# Side-chain replacements in an antibody Fv designed against an Agromyces DUF1918 domain-containing protein

Target sequence: MEVIELRQTRELAAGDTLVNVHGRRFEVTKLVRVGRGIRVHYLTPEGDPGFFTAAPDAMSRVAAPIVVGSHAA

Starting Fv: VH: QVQLQQSGAELVKPGASVKLSCKASGYTFTDHNINWVRQRPEQGLEWIGWIYPESGSTQYNEKFKGKATLTTDTSSSTAYMQLSRLTSEDSAVYFCARFSFRRGGVYWGQGTLVTVSA VL: DIVMTQSPATLSVTPGDRVSLSCRASQSVGNKLHWYQQKSHESPRLLIKYASTLESGIPSRFSGSGSGSDFTLSINSVEPEDVGVYYCQNTKDFTYTFGAGTKLELK

Computed backbone of the complex, before any changes:
């Protein structure tokens, strides 16, 4: 089971899954600094490449697994 | 059924520009990249670049930077390639293609012949 | 950039022959190598994706093997309709380079 968390673009890493507002899932493949921004390269669900460029503090929607430790308290 | 329908043959003079079109049907246009490929007479296939319609992002073969410009019009599900400062070396058949190997499949347009002649 | 080298440039065969076409990458591409057939005056047709996966609708006489930098397309019994040019395509790093092609012709 996964949740959608908001994460700053600077905190993204290869292997992260981005989820757009329509539920499409994109695998981050690399991040490249472009001036004061970050270009985020990804794979579409179809396996095609794409990218966007955003400010380091811009928020991205990331699919993350639920951490089991939340029930151990 | 997925189709990529390309515009008709072009006969142009050196120094001019031409804009080729590739109309997609049978799938969600913004979900797949469109690639462009050149084939000069009796030569092999040369990848030119791709465009992702959803974001407008592009990647070009270095050989074609400054020569080719890729765009899309999502309202008409059409991809475009503009070729500038044409010379006789640009005479070729130009294909558009969808290379969605993981999911969706591979499809080619029928090609557009461009002839650059004085 | 990754250079794709295909050999031989031309292969003359008799129907029924078993043939192998070579594609070599200048650096490893993993399994991101695909094979196409192009018949005269036609658009290319995908035969094999990811080095060895046969595309739907392609005859089982076609097969692909290899990984990394050395790849082979095999036709276990050539038929007259197999005449055409065969291209390998690298898609590593989404710079979709093609080899120069191997022309398959009948004797």
């Amino acid at each position: 089971m996964e949740v959608i968390e908001l994460r700053q673009t600077r905190e993204l890493a290869a292997g992260d899954t981005l989820v757009n507002v329509h539920g499409r899932r994109f695998e981050v493949t690399k991040l490249v600094r472009v001036g004061r921004g970050i270009r985020v390269h990804y794979l579409t669900p179809e396996g095609d490449p794409g990218f966007f460029t955003a400010a380091p503090d811009a928020m991205s929607r990331v699919a993350a697994p639920i951490v089991v430790g939340s029930h151990a308290a | 059924q997925v189709q990529l329908q390309q515009s008709g043959a072009e006969l142009v003079k050196p120094g001019a520009s031409v804009k080729l079109s590739c109309k997609a049907s049978g799938y969600t246009f913004t979900d797949h990249n469109i690639n462009w490929v050149r084939q000069r007479p009796e030569q092999g296939l040369e990848w030119i670049g791709w465009i992702y319609p959803e974001s407008g992002s592009t990647q070009y073969n270095e050989k074609f930077k400054g020569k080719a410009t890729l765009t899309t019009d999502t309202s008409s599900s059409t991809a475009y390639m503009q070729l500038s400062r044409l010379t006789s070396e640009d005479s070729a058949v130009y294909f558009c293609a969808r290379f969605s190997f993981r999911r969706g499949g591979v499809y080619w347009g029928q090609g557009t012949l461009v002839t650059v002649s004085a | 950039d990754i250079v794709m080298t295909q050999s031989p440039a031309t292969l003359s065969v008799t129907p029924g022959d078993r043939v192998s076409l070579s594609c070599r990458a200048s650096q490893s591409v993993g399994n991101k190598l695909h094979w196409y057939q192009q018949k005269s005056h036609e658009s290319p047709r995908l035969l094999i994706k990811y080095a060895s996966t046969l595309e739907s609708g392609i005859p089982s006489r076609f097969s692909g093997s290899g990984s990394g930098s050395d790849f082979t397309l095999s036709i276990n019994s050539v038929e007259p309709e197999d005449v055409g040019v065969y291209y390998c395509q690298n898609t590593k790093d989404f710079t979709y380079t093609f080899g120069a092609g191997t022309k398959l012709e009948l004797k």

The target is a DUF1918 domain-containing protein from Agromyces, and the sequence may represent one domain of it. The binding site centres on the stretch from His41 to Phe52, two strands linked by a turn at Pro45 and Glu46, with Arg24 alongside. It combines acidic side chains (Glu46, Asp48) with a hydrophobic surface (Leu43, Pro49, Phe51).

Binder residues are labelled HC or LC for the heavy or light chain and numbered sequentially along each; residues without a chain label belong to the target. Each trial is compared with the parent, the best design up to that point. All structures and binding effects are computed estimates that await experimental confirmation.

## HC Asn33Phe

According to the prediction, the HC Asn33Phe variant binds the target far worse than the parent. HC Asn33, in CDR-H1, rests against Asp48, hydrogen bonds to it through a backbone group, and also bonds to the backbone of Pro49. The variant cannot be placed reliably on the target. A phenyl ring is probably too bulky for this close approach, and it cannot replace the amide's hydrogen bonding.

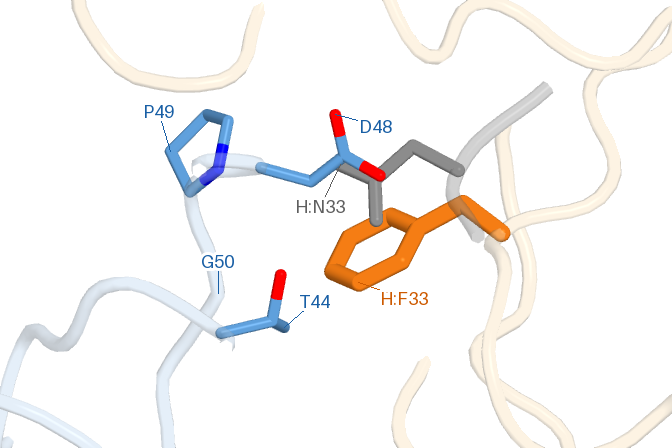
HC Asn33Phe beside Asp48, Pro49 and Gly50, with the old side chain in gray, the new one in orange and target residues in blue. Here and below, any dashes link polar atoms that lie close in one sampled model; the text follows the consensus of the predictions, so the two can differ.

## HC Asn33Leu and HC Arg103Ser

With HC Asn33Leu and HC Arg103Ser in place, the target is predicted to be engaged far worse than by the parent. Leucine is near asparagine in size but has no polar group. HC Arg103, in CDR-H3, lies against Pro45 and forms a salt bridge with Glu46, which serine cannot supply. No dependable complex emerges, and either loss could be responsible.

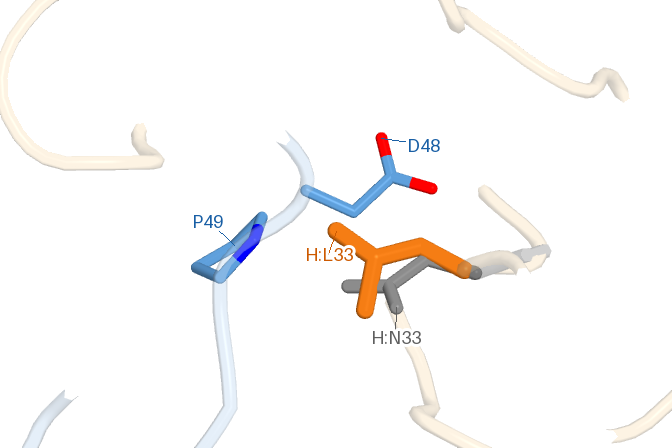
HC Asn33Leu, superimposed on the parent's pose, near Asp48 and Pro49.

## HC Asn33Tyr and HC Arg103Leu

The expected effect of HC Asn33Tyr and HC Arg103Leu on affinity is strongly detrimental. Tyrosine offers a hydroxyl, but much farther out than the original amide. Leucine could preserve nonpolar contact with Pro45, though not the salt bridge to Glu46. The binding mode is uncertain and the two effects cannot be separated, but all three replacements of HC Asn33 are consistent with a need for a compact polar residue.

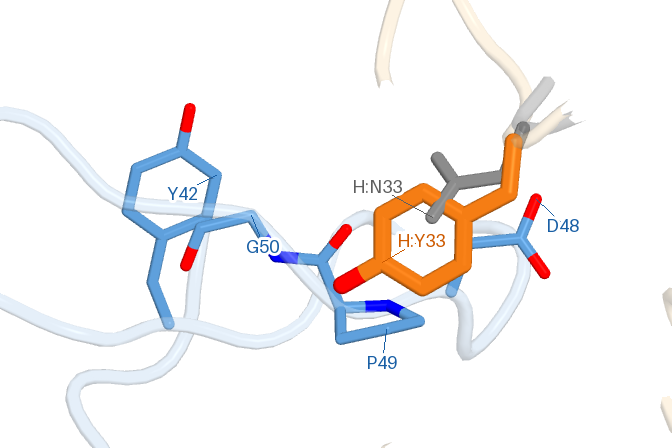
HC Asn33Tyr, overlaid on the parent's pose, with Tyr42, Asp48, Pro49 and Gly50.

## HC Asp31Gly and HC Ser100Arg

Our model estimates that HC Asp31Gly with HC Ser100Arg greatly diminishes binding. In the parent, HC Asp31 of CDR-H1 forms a salt bridge with Arg24, and HC Ser100 of CDR-H3 hydrogen bonds to Asp48. Glycine removes the first interaction. Arginine complements Asp48 in charge, but may be too long for a space that serine fills. The variant has no well-defined pose with which to test either explanation.

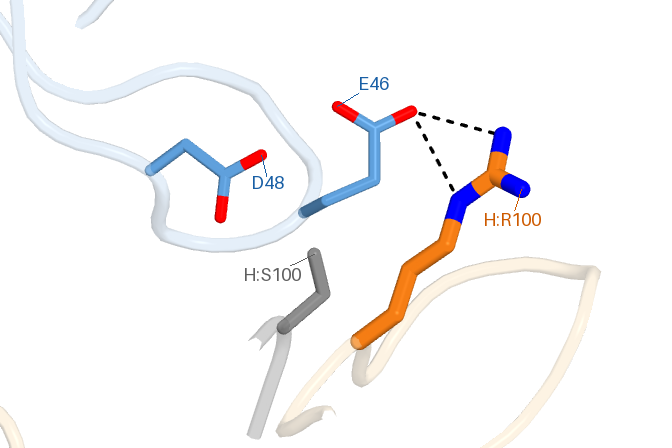
HC Ser100Arg near Glu46 and Asp48.

## HC Asp31Gly and LC Tyr96Phe

The variant carrying HC Asp31Gly and LC Tyr96Phe is predicted to bind far worse than the parent. LC Tyr96, in CDR-L3, only grazes Pro49, and phenylalanine keeps its ring while dropping the hydroxyl. The complex is again unresolved. Losing the salt bridge to Arg24 is a plausible cause, although a role for the hydroxyl cannot be excluded.

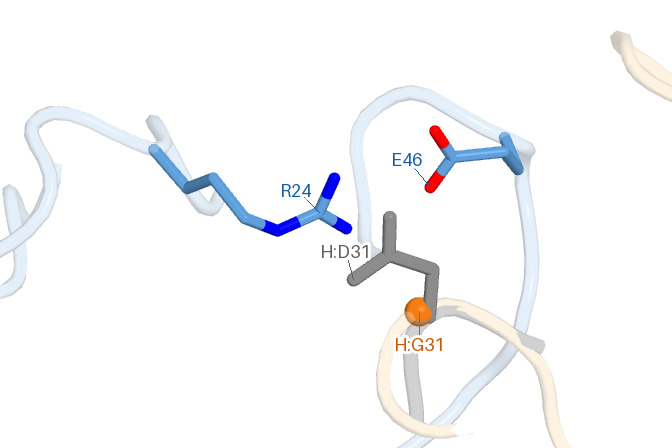
HC Asp31Gly with Arg24 and Glu46.

## HC Trp50Phe and HC Arg102Tyr

With HC Trp50Phe and HC Arg102Tyr in place, modelled engagement of the target falls far below the parent's. HC Trp50, in CDR-H2, covers Pro49 and Gly50, while HC Arg102, in CDR-H3, lies along Leu43, Glu46 and Gly47. No credible arrangement is found for the variant. The smaller ring may cover the proline and glycine less well, and tyrosine gives up a flexible cation beside an acidic turn.

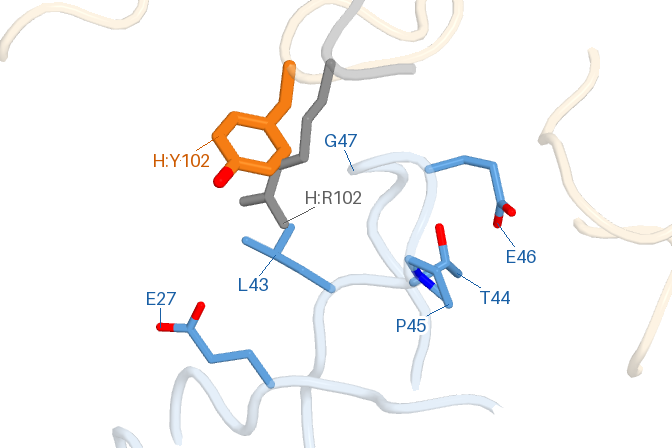
HC Arg102Tyr beside Leu43, Pro45, Glu46 and Gly47.

## HC Ser100Asn and LC Phe94His

The computed effect of HC Ser100Asn and LC Phe94His on affinity is severely detrimental. Asparagine could bond to Asp48 as serine does, but needs more room and a different geometry. LC Phe94, in CDR-L3, sits against Leu43 and Pro49, where histidine offers a smaller, more polar ring. With the variant's position on the target uncertain, neither replacement can be singled out.

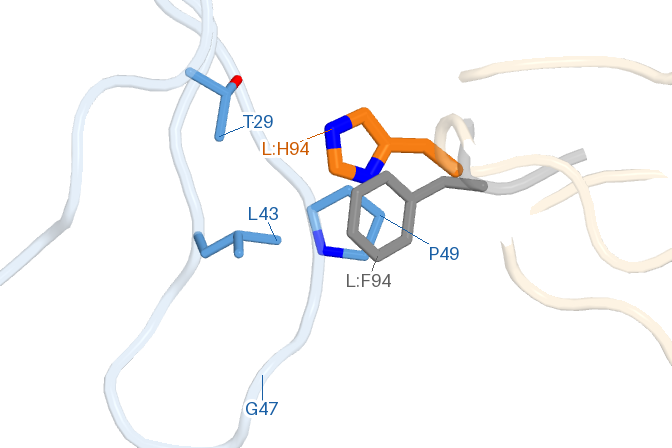
LC Phe94His near Thr29, Leu43 and Pro49.

## HC Asp31Val

Our model estimates that HC Asp31Val sharply diminishes binding. Valine removes both the salt bridge to Arg24 and a potentially repulsive approach to Glu46, and the complex is no longer well defined. Because this replacement stands alone, it suggests that a polar partner for Arg24 is worth more than relief from the neighbouring negative charge.

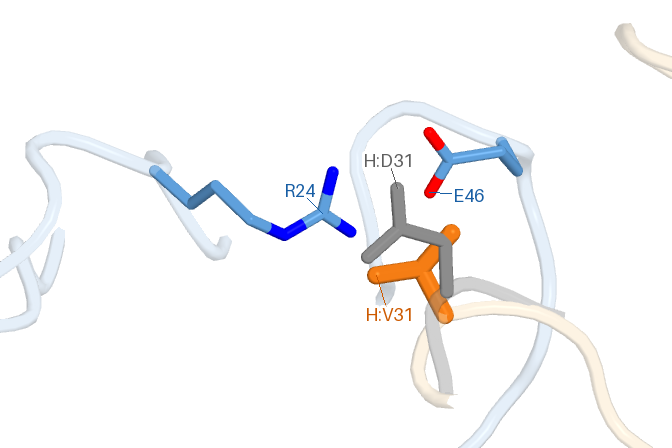
HC Asp31Val with Arg24 and Glu46.

## HC Tyr52Glu

According to the prediction, the HC Tyr52Glu variant binds the target better than the parent. The original CDR-H2 tyrosine leans on Tyr42 and Thr44. Glutamate instead hydrogen bonds to Tyr42 and lies against Gly50. A carboxylate is a good acceptor for a phenolic hydroxyl, and this directional interaction appears to outweigh the lost ring contacts. The variant becomes the parent.

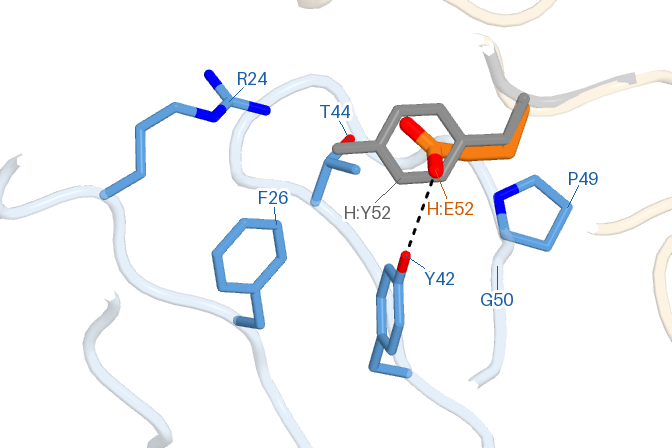
HC Tyr52Glu among Arg24, Tyr42, Thr44 and Gly50.

## HC Phe99Thr

With HC Phe99Thr in place, the target is predicted to be engaged about as well as by the parent. Both side chains make only marginal contact with Asp48, which probably explains why this CDR-H3 position tolerates so different a residue. The parent keeps its phenylalanine.

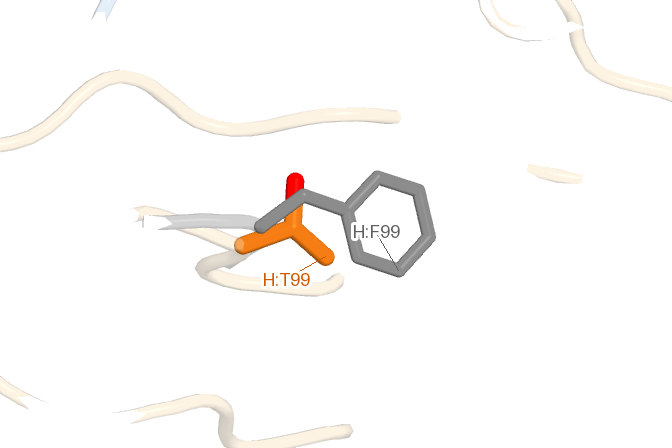
HC Phe99Thr, with no target residue close enough to be drawn.

## HC His32Asn and HC Ser100Thr

The expected effect of HC His32Asn and HC Ser100Thr on affinity is strongly detrimental. HC His32, in CDR-H1, rests on Glu46, and asparagine offers less surface for that contact. Threonine retains a hydroxyl for Asp48, but its extra methyl group could crowd the site. Both replacements look conservative, yet together they leave no reliable pose, and their shares in the loss are unknown.

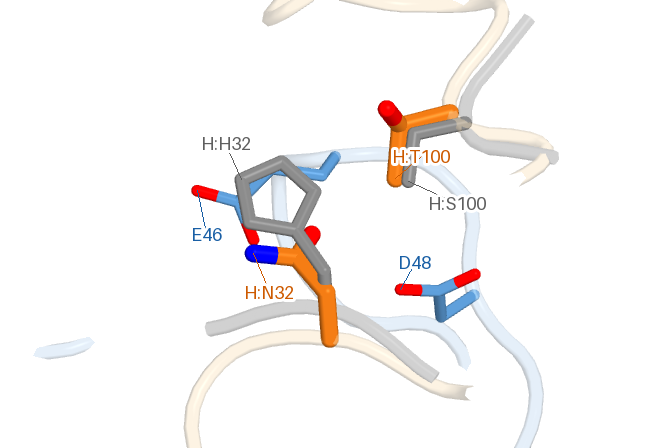
HC Ser100Thr and HC His32Asn near Glu46 and Asp48.

## LC Phe94Asp

Our model estimates that LC Phe94Asp greatly diminishes binding. The ring that covers Leu43 and Pro49 gives way to a short, charged side chain, and the variant finds no settled orientation. Aspartate plausibly sacrifices the nonpolar contact without reaching a compensating polar partner.

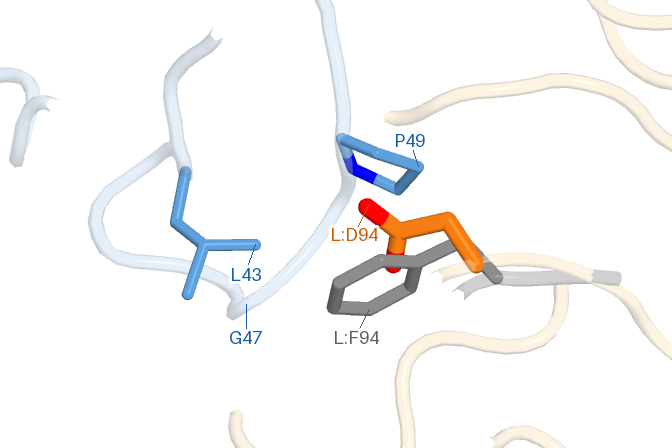
LC Phe94Asp, superimposed on the parent's pose, with Leu43, Gly47 and Pro49.

## HC Asp31Asn and HC Ser55Gln

The variant carrying HC Asp31Asn and HC Ser55Gln is predicted to bind better than the parent. HC Asn31 stays against Arg24, exchanging the salt bridge for a hydrogen bond, and no longer holds a negative charge near Glu46. Unlike glycine or valine, it thus remains a polar partner for the arginine. In CDR-H2, HC Ser55 only brushes Tyr42 and Phe51, whereas the longer glutamine settles against Tyr42. HC Arg102 also gains a main-chain hydrogen bond with the backbone of Glu46. Either replacement may drive the gain, and both are carried forward.

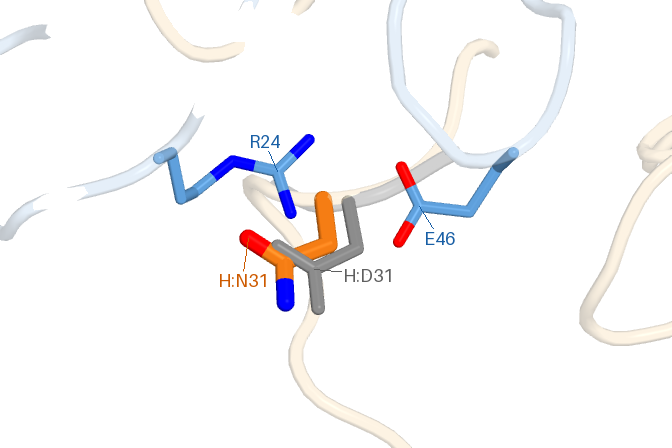
HC Asp31Asn with Arg24 and Glu46.

## HC Ser57Val and LC Phe94Arg

With HC Ser57Val and LC Phe94Arg in place, the target is expected to be engaged far worse than by the parent. HC Ser57, in CDR-H2, touches Phe51 and hydrogen bonds to its backbone, a bond that valine's side chain cannot make. Arginine brings a long cation to the surface of Leu43 and Pro49. The resulting complex is too uncertain to show which matters more.

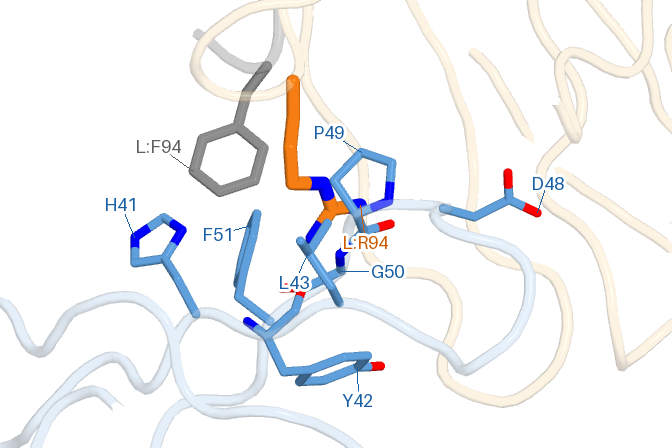
LC Phe94Arg, overlaid on the parent's pose, near His41, Leu43 and Pro49.

## HC Asn31Trp and HC His32Asp

The computed effect of HC Asn31Trp and HC His32Asp on affinity is strongly detrimental. Tryptophan still lies against Arg24 but loses the hydrogen bond. HC Asp32 gives up the histidine's contact with Glu46 and places a negative charge near Asp48. HC Arg102 loses its backbone bond to Glu46, while HC Arg103 gains contact with Pro45. Charge repulsion and the lost bonds together offer a likely explanation.

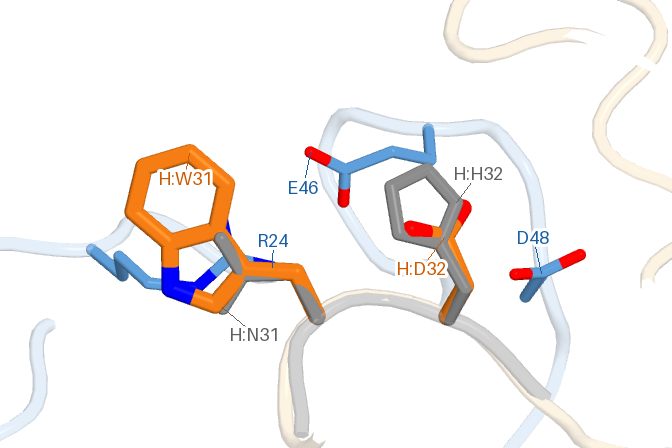
HC Asn31Trp and HC His32Asp with Arg24, Glu46 and Asp48.

## LC Gly30Ser and LC Phe94Glu

Our model estimates that LC Gly30Ser with LC Phe94Glu boosts binding. Neither glycine nor serine at this CDR-L1 position makes a persistent contact with the target. LC Glu94 leaves Leu43 but keeps contact with Pro49, and it reaches His41, lying against it and forming a hydrogen bond. Its additional methylene may allow what aspartate could not achieve. The contacts point to glutamate, although an indirect contribution from serine remains possible, and both replacements are retained.

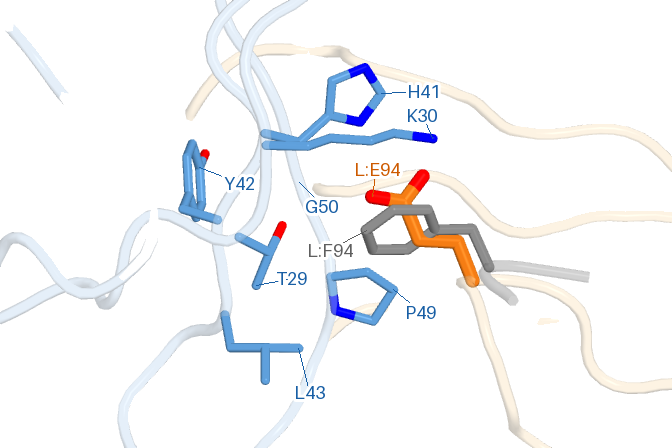
LC Phe94Glu among His41, Leu43 and Pro49.

## The resulting design

The best design combines HC Asp31Asn, HC Tyr52Glu, HC Ser55Gln, LC Gly30Ser and LC Phe94Glu. It has a confidently modelled interface and is predicted to bind far better than the starting Fv.

Its sequence is: VH: QVQLQQSGAELVKPGASVKLSCKASGYTFTNHNINWVRQRPEQGLEWIGWIEPEQGSTQYNEKFKGKATLTTDTSSSTAYMQLSRLTSEDSAVYFCARFSFRRGGVYWGQGTLVTVSA VL: DIVMTQSPATLSVTPGDRVSLSCRASQSVSNKLHWYQQKSHESPRLLIKYASTLESGIPSRFSGSGSGSDFTLSINSVEPEDVGVYYCQNTKDETYTFGAGTKLELK

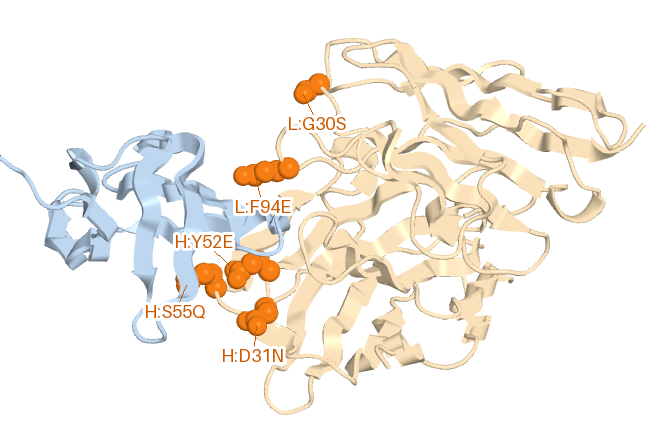
The whole final complex, with the target in pale blue, the binder in pale orange and side chains that differ from the start as orange spheres.

## What the target wants from a binder

The predictions favor compact polar residues against Asp48 and the adjoining backbone: asparagine at HC 33 and serine at HC 100 and HC 57. They also favor retaining HC Trp50 over Pro49 and Gly50, and HC His32, HC Arg102 and HC Arg103 around Glu46. Apart from HC Asn33, these residues were changed only in pairs, so their individual importance is less certain.

On the flanks, the predictions favor glutamates long enough to hydrogen bond with Tyr42, from HC 52, and His41, from LC 94. HC 31 appears to need a polar side chain facing Arg24. Asparagine serves, in combination with HC Gln55, although its hydrogen bond does not persist in the final model.

The predictions argue against bulky or nonpolar residues at HC 33, valine at HC 31 and the short aspartate at LC 94. More tentatively, they discourage enlarging HC Ser100, removing the cations around Glu46 or adding negative charge beside Asp48.